The target was a B3 domain-containing protein from Sesamum.

Target sequence: MTTFPNRIFAVLASIFLPVAEDCWKMKKVLTLSDVDGSSKLLLAKVLVQKHILPHVMCNPEEGEGVEINVWDVDTASEHMLVLKFWTSSKCFVFVKNWANDFVRRDLEEKDQIGLRWDDENSCLEFTLLKKKRT

Starting binder sequence: SLNRVNDEKIYRIFREIAGGLSPELDRLVDRLGTLLREAAAVREAMAREGASAALIARRNEVRRRAFAVTMRIYNELPDRESQERLYQELRNQ

All structures and effects described here were computed rather than measured, with each outcome based on how a model scored the predicted interface.

## Trial 1: positions 3 and 64

Together, p.Asn3Arg and p.Arg64Leu gave a large predicted gain over the starting design, and this binder became the reference. In the binder's N-terminal loop, Asn3 had made no steady contact, whereas the longer arginine lay against target Ile15. On helix 3, Leu64 only grazed target Leu17, as Arg64 had, and binder Arg59 gained packing against target Asp74. Arginine's reach may have helped, as may removing a charge beside a hydrophobic residue, but neither change was tested alone.

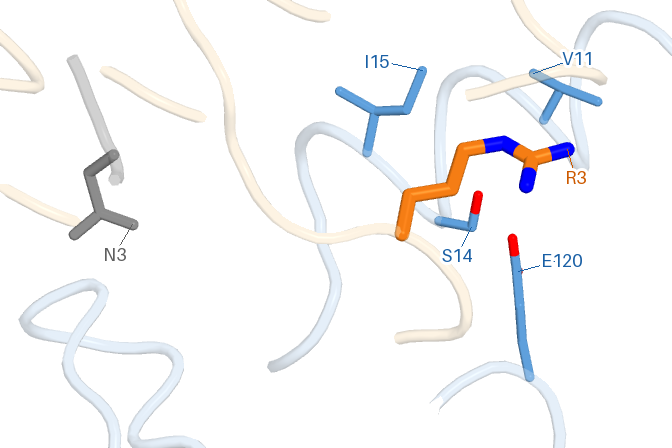
The p.Asn3Arg site near target Val11, Ser14, Ile15 and Glu120, with the old binder laid onto the new pose, the old side chain in gray, the new one in orange and target residues in blue. In every panel, a dashed line is a polar contact in that particular model; some don't hold up in repeat predictions, and the text doesn't count them.

## Trial 2: position 82

The change p.Ser82His left computed binding about the same, and the reference stayed. Neither serine nor histidine at this helix 4 position touched the target steadily, so the added ring probably had nothing to act on.

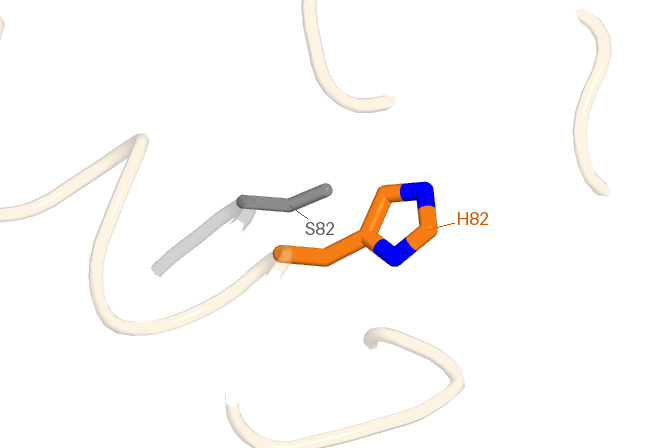
The p.Ser82His site, with no target residue close enough to be drawn.

## Trial 3: position 90

Also on helix 4, p.Leu90Gly was predicted to be harmless but brought no gain, and it was not kept. Leu90 had rested on target Ile15, while glycine hardly reached Val11 or Ile15. Binder Gln93 now met Ile15 and binder Leu32 met Phe16, which may have compensated. Binder Arg63 also lost its packing on target Pro18 and its salt bridge to Asp74, at no evident net cost.

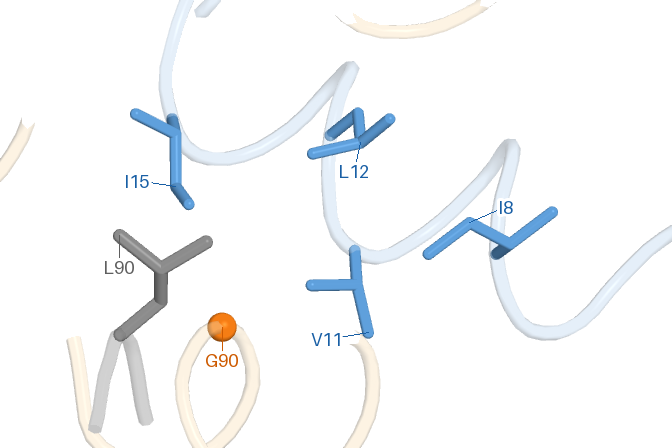
The p.Leu90Gly site with target Ile8, Val11, Leu12 and Ile15.

## Trial 4: position 64

With p.Leu64Phe, the design was level with the reference by the score and did not replace it. The larger ring turned a glancing contact with target Leu17 into real packing, while binder Arg63 lost its salt bridge to Asp74. These effects may have cancelled, or both may have been minor.

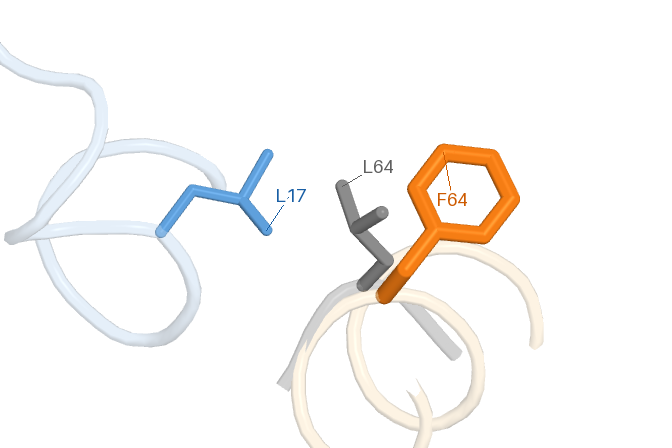
The p.Leu64Phe site beside target Leu17.

## Trial 5: positions 50 and 67

Computed binding went down with p.Gly50Tyr and p.Phe67Val, and the pair was dropped. On helix 3, Phe67 had fitted against target Phe9, Leu12, Ala13 and Leu17. The smaller valine kept Phe9 and Leu17 and picked up Phe16, but gave up Leu12 and Ala13.

In the loop before that helix, Tyr50 packed against target Arg105 and Asp106, which glycine had only brushed. However, neighboring Ala51 lost its backbone hydrogen bonds to target Arg105 and Lys131. Either a disturbed loop or a poorly filled hydrophobic patch could have caused the decline.

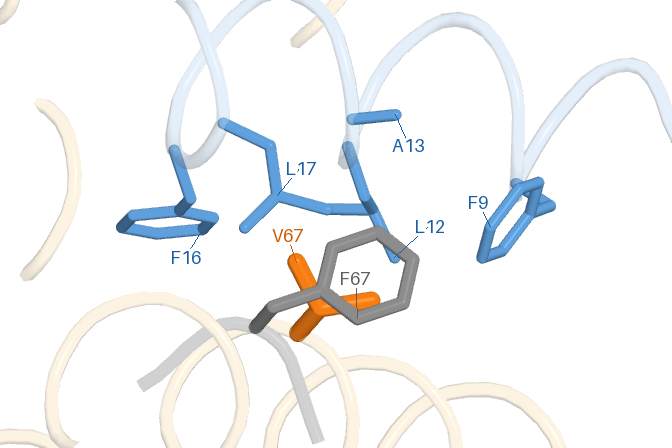
The p.Phe67Val site with target Phe9, Leu12, Ala13, Phe16 and Leu17.

## Trial 6: positions 67 and 93

Combining p.Phe67Gly with p.Gln93Glu produced a predicted loss, so the reference stood. Glycine gave up all the ring's packing and made only faint contact with target Phe16, and binder Arg4 came away from target Trp71 and Asn121. The C-terminal residue 93 had no steady contact in either form. The missing ring was the likelier cause, although the added negative charge could not be ruled out.

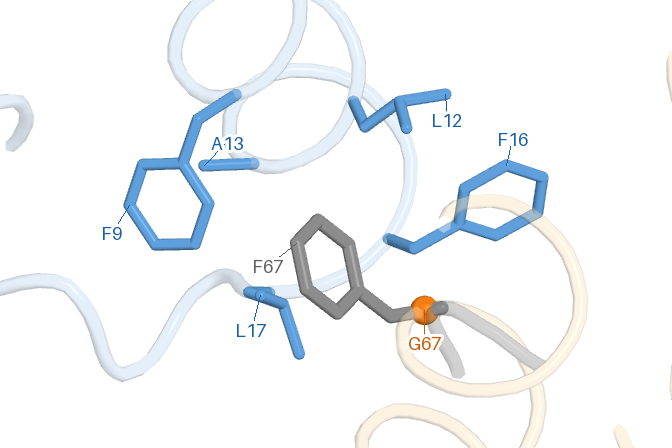
The p.Phe67Gly site with target Phe9, Leu12, Ala13, Phe16 and Leu17.

## Trial 7: position 67

On its own, p.Phe67Leu was inferior by the score and was set aside. Leucine still met target Phe9, Leu12 and Leu17, but not Ala13. Binder Met71 gained contact with Phe9, and Arg63 lost its salt bridge. This trial isolated position 67 and suggested that hydrophobic character was not enough: the patch seemed to need the breadth of a ring, which valine and glycine also lacked.

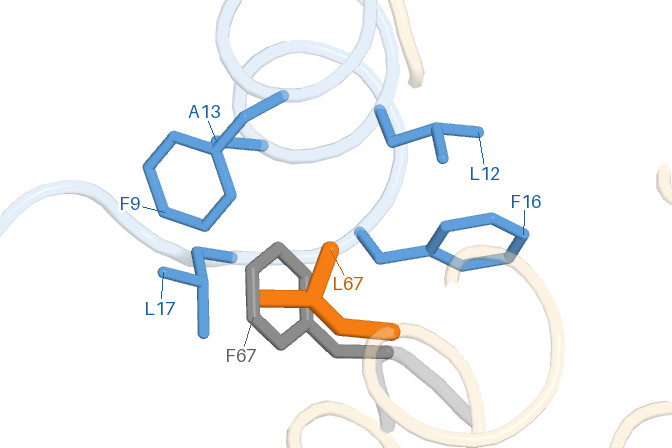
The p.Phe67Leu site with target Phe9, Leu12, Ala13, Phe16 and Leu17.

## Trial 8: position 63

The change p.Arg63Lys caused a large predicted loss and was not carried forward. From helix 3, Arg63 had lain against target Phe16 and Pro18 while forming a salt bridge with Asp74. Lysine retained only Phe16, so positive charge alone did not suffice.

Arginine's longer side chain and flat guanidinium group may suit a site where nonpolar surface adjoins an acid. Still, the same contacts had vanished in trial 3 without a penalty, so they did not fully explain the drop.

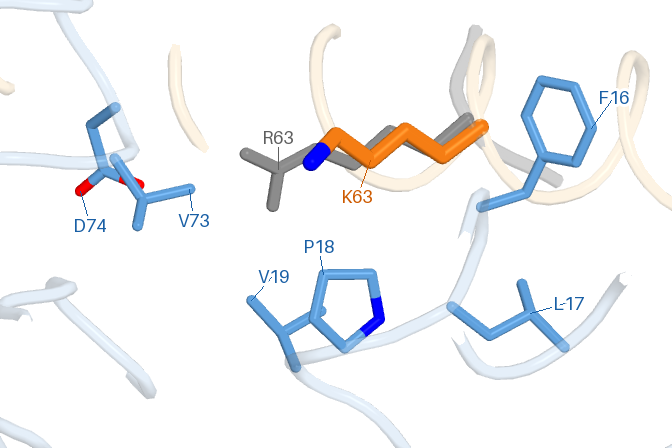
The p.Arg63Lys site with target Phe16, Pro18 and Asp74 among the surrounding residues.

## Trial 9: positions 51 and 63

Computed binding fell sharply with p.Ala51Pro and p.Arg63Phe, and neither was retained. Like lysine, Phe63 touched target Phe16 but missed Pro18 and Asp74. Pro51 packed against target Arg105 and Leu128, but the backbone hydrogen bonds that Ala51 had made to Arg105 and Lys131 were gone. Proline has no backbone NH to donate and restricts loop shape, so both changes were plausible contributors.

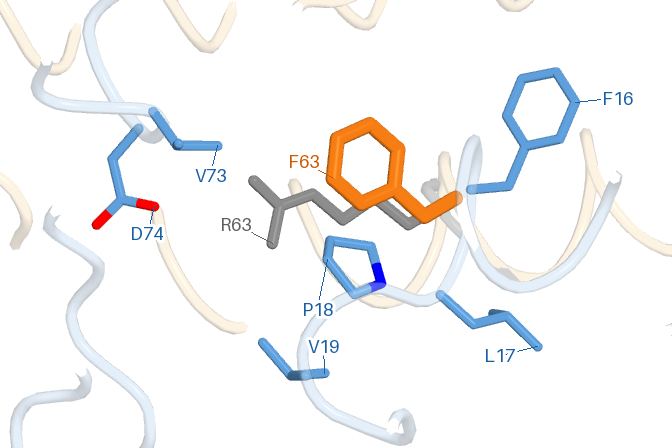
The p.Arg63Phe site with target Phe16, Pro18 and Asp74 among the surrounding residues.

## Trial 10: position 63

The single change p.Arg63Leu was predicted to be very harmful, leaving the reference in place. Leucine also held only target Phe16. Farther off, binder Arg43 lost contact with target Asp74, and the Ala51 backbone hydrogen bonds disappeared. Since every replacement kept Phe16 yet fared poorly, arginine may have helped set how the hydrophobic and polar parts of the interface sat together.

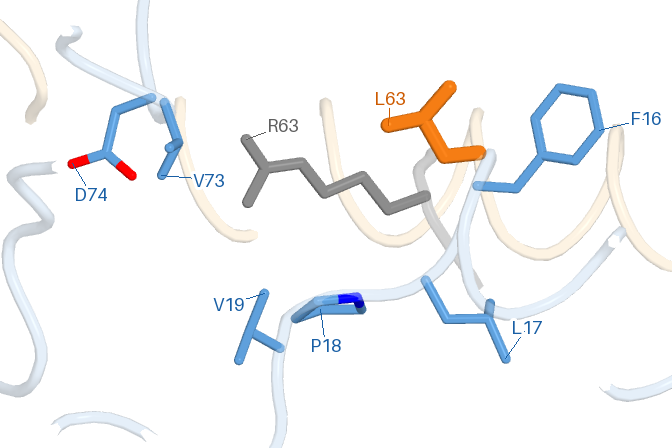
The p.Arg63Leu site with target Phe16, Pro18 and Asp74 among the surrounding residues.

## Trial 11: positions 64 and 74

The design carrying p.Leu64Tyr and p.Tyr74Met was far inferior by the score and was discarded. Both helix 3 positions actually touched more of the target. Tyr64 packed against Leu17 and Pro18, and Met74 added Phe4 to the Ile8 contact that tyrosine had made.

Meanwhile, binder Arg63 left Pro18 and hydrogen-bonded to the target backbone at Ile15 and Phe16, and binder Arg43 and Arg59 lost their packing on target Asp74. Tyr64 may have displaced its arginine neighbor, but the loss of the ring at position 74 could also have mattered.

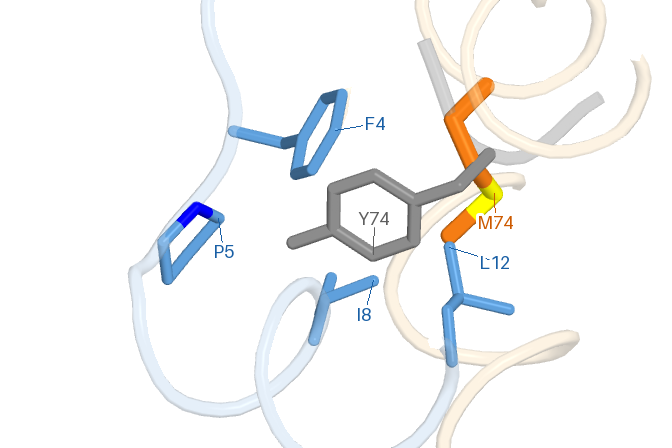
The p.Tyr74Met site with target Phe4, Pro5, Ile8 and Leu12.

## Trial 12: position 46

The change p.Met46Ile was predicted to be helpful, and this design became the new reference. On helix 2, Met46 had leaned on target Asp74, whereas isoleucine packed against Thr75. A compact, branched side chain may have matched the threonine's methyl group better, while leaving the aspartate to the binder's arginines.

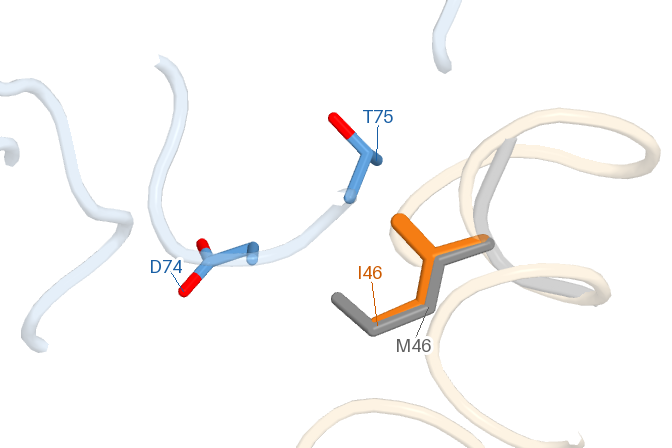
The p.Met46Ile site with target Asp74 and Thr75.

## Trial 13: position 70

A large predicted loss followed p.Thr70Met, which was not adopted. Methionine touched the same target residues from helix 3 as threonine had, Leu12 and Phe16. However, binder Ala66 lost contact with Phe16, and Arg63 lost its salt bridge to Asp74. The longer side chain may have crowded a snug spot and shifted the helix.

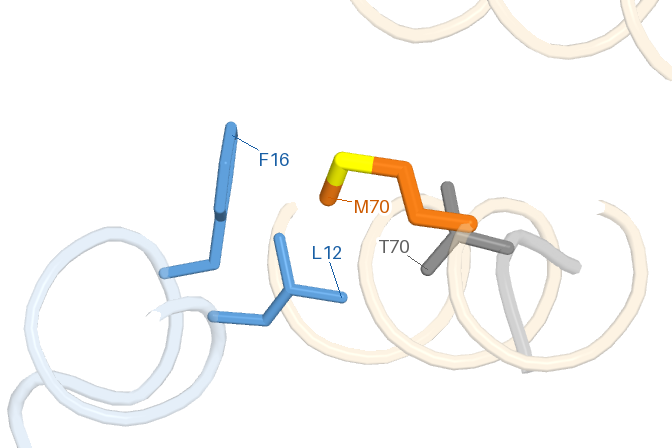
The p.Thr70Met site with target Leu12 and Phe16.

## Trial 14: position 1

Computed binding held roughly steady with p.Ser1Asn, and serine was kept. Ser1 had packed against target Glu120 and hydrogen-bonded to it through its backbone. Asparagine likewise packed and hydrogen-bonded there, so the two small polar residues appeared interchangeable at this chain end.

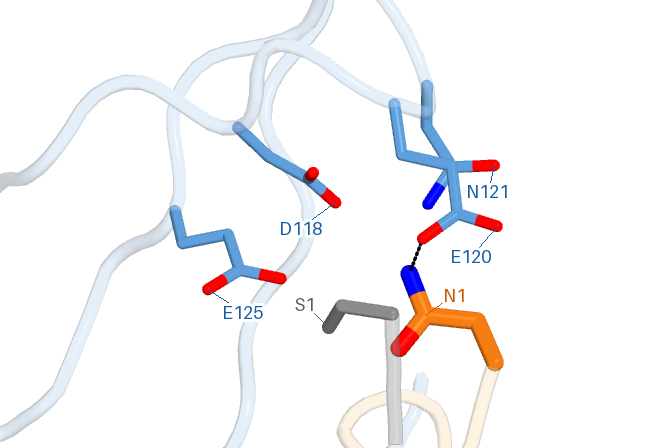
The p.Ser1Asn site with target Asp118, Glu120, Asn121 and Glu125.

## Trial 15: position 66

The change p.Ala66Ser was predicted to be neutral, and the reference remained. Serine rested against target Phe16 as alanine had, and binder Leu64 gained packing on Leu17. This helix 3 position seemed to have room for a hydroxyl group but little use for one.

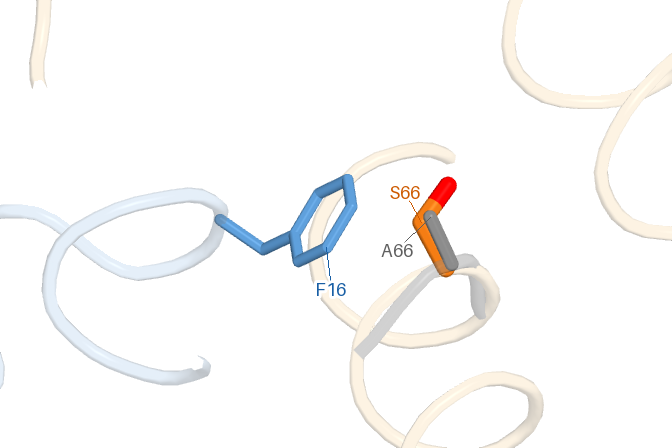
The p.Ala66Ser site beside target Phe16.

## Trial 16: position 74

With p.Tyr74Gly, computed binding declined, and the change was not kept. Binder Tyr74 had covered target Ile8, while glycine only skimmed Phe4. Binder Met71 lost Ile8 as well, and new contacts elsewhere, including Phe67 with target Phe16, did not make up for it. As methionine had reached Ile8 in trial 11 in a design that also declined, the ring's shape may have mattered beyond contact alone.

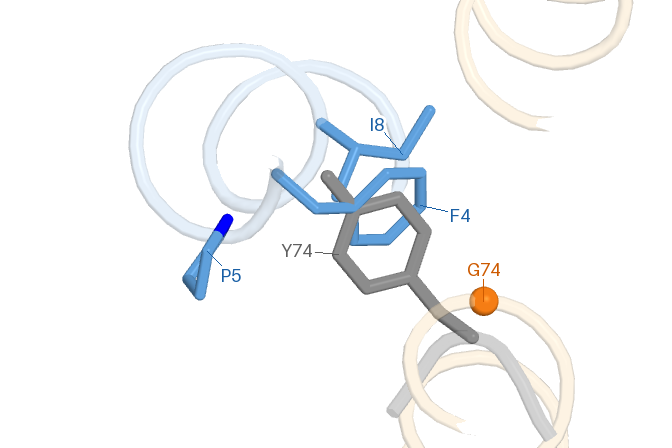
The p.Tyr74Gly site with target Phe4, Pro5 and Ile8.

## The resulting design

The best design came from trial 12 and carried p.Asn3Arg, p.Met46Ile and p.Arg64Leu. It was far superior to the start by the score, with a confidently predicted interface. In this model, binder Arg3 formed a salt bridge with target Glu125, near the like-charged Arg116, rather than touching Ile15 as in trial 1. Its exact role therefore remained uncertain.

Final binder sequence: SLRRVNDEKIYRIFREIAGGLSPELDRLVDRLGTLLREAAAVREAIAREGASAALIARRNEVRLRAFAVTMRIYNELPDRESQERLYQELRNQ

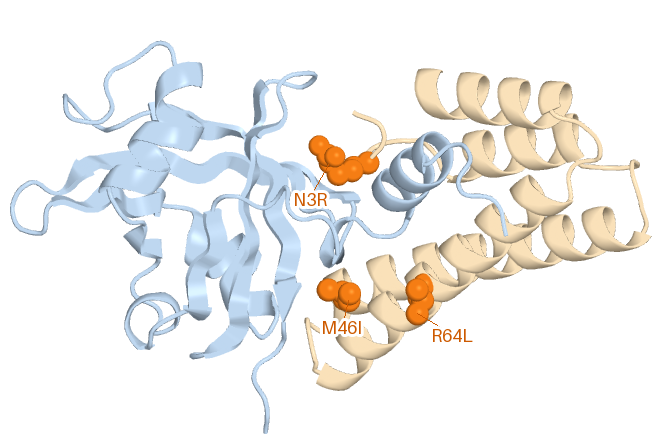
The whole final complex, with the target in pale blue, the binder in pale orange and side chains that differ from the start as orange spheres.

## What the predictions favored

The predictions favored a closely fitted binder helix 3 along the target's hydrophobic stretch from Ile8 to Pro18. This meant phenylalanine at 67 against Phe9, Leu12, Ala13 and Leu17, a compact threonine at 70 against Leu12 and Phe16, and tyrosine at 74 over Ile8. Position 63 called specifically for arginine, linking Phe16 and Pro18 to Asp74.

Around that core, the favored design placed isoleucine at 46 against target Thr75 and kept Arg3 and Leu64, which were supported only as a pair. It also preserved the Arg59 salt bridge to Asp74 and the Ala51 backbone hydrogen bonds to Arg105 and Lys131, though neither was tested in isolation. Positions 1, 66, 82 and 90 accepted the substitutions tried with little computed effect.

The predictions argued against replacing Arg63, even with lysine, shrinking Phe67 or Tyr74, or putting a long side chain at 70. Tyrosine at 50 or 64 and proline at 51 warranted caution, having appeared only in paired changes that lowered computed binding.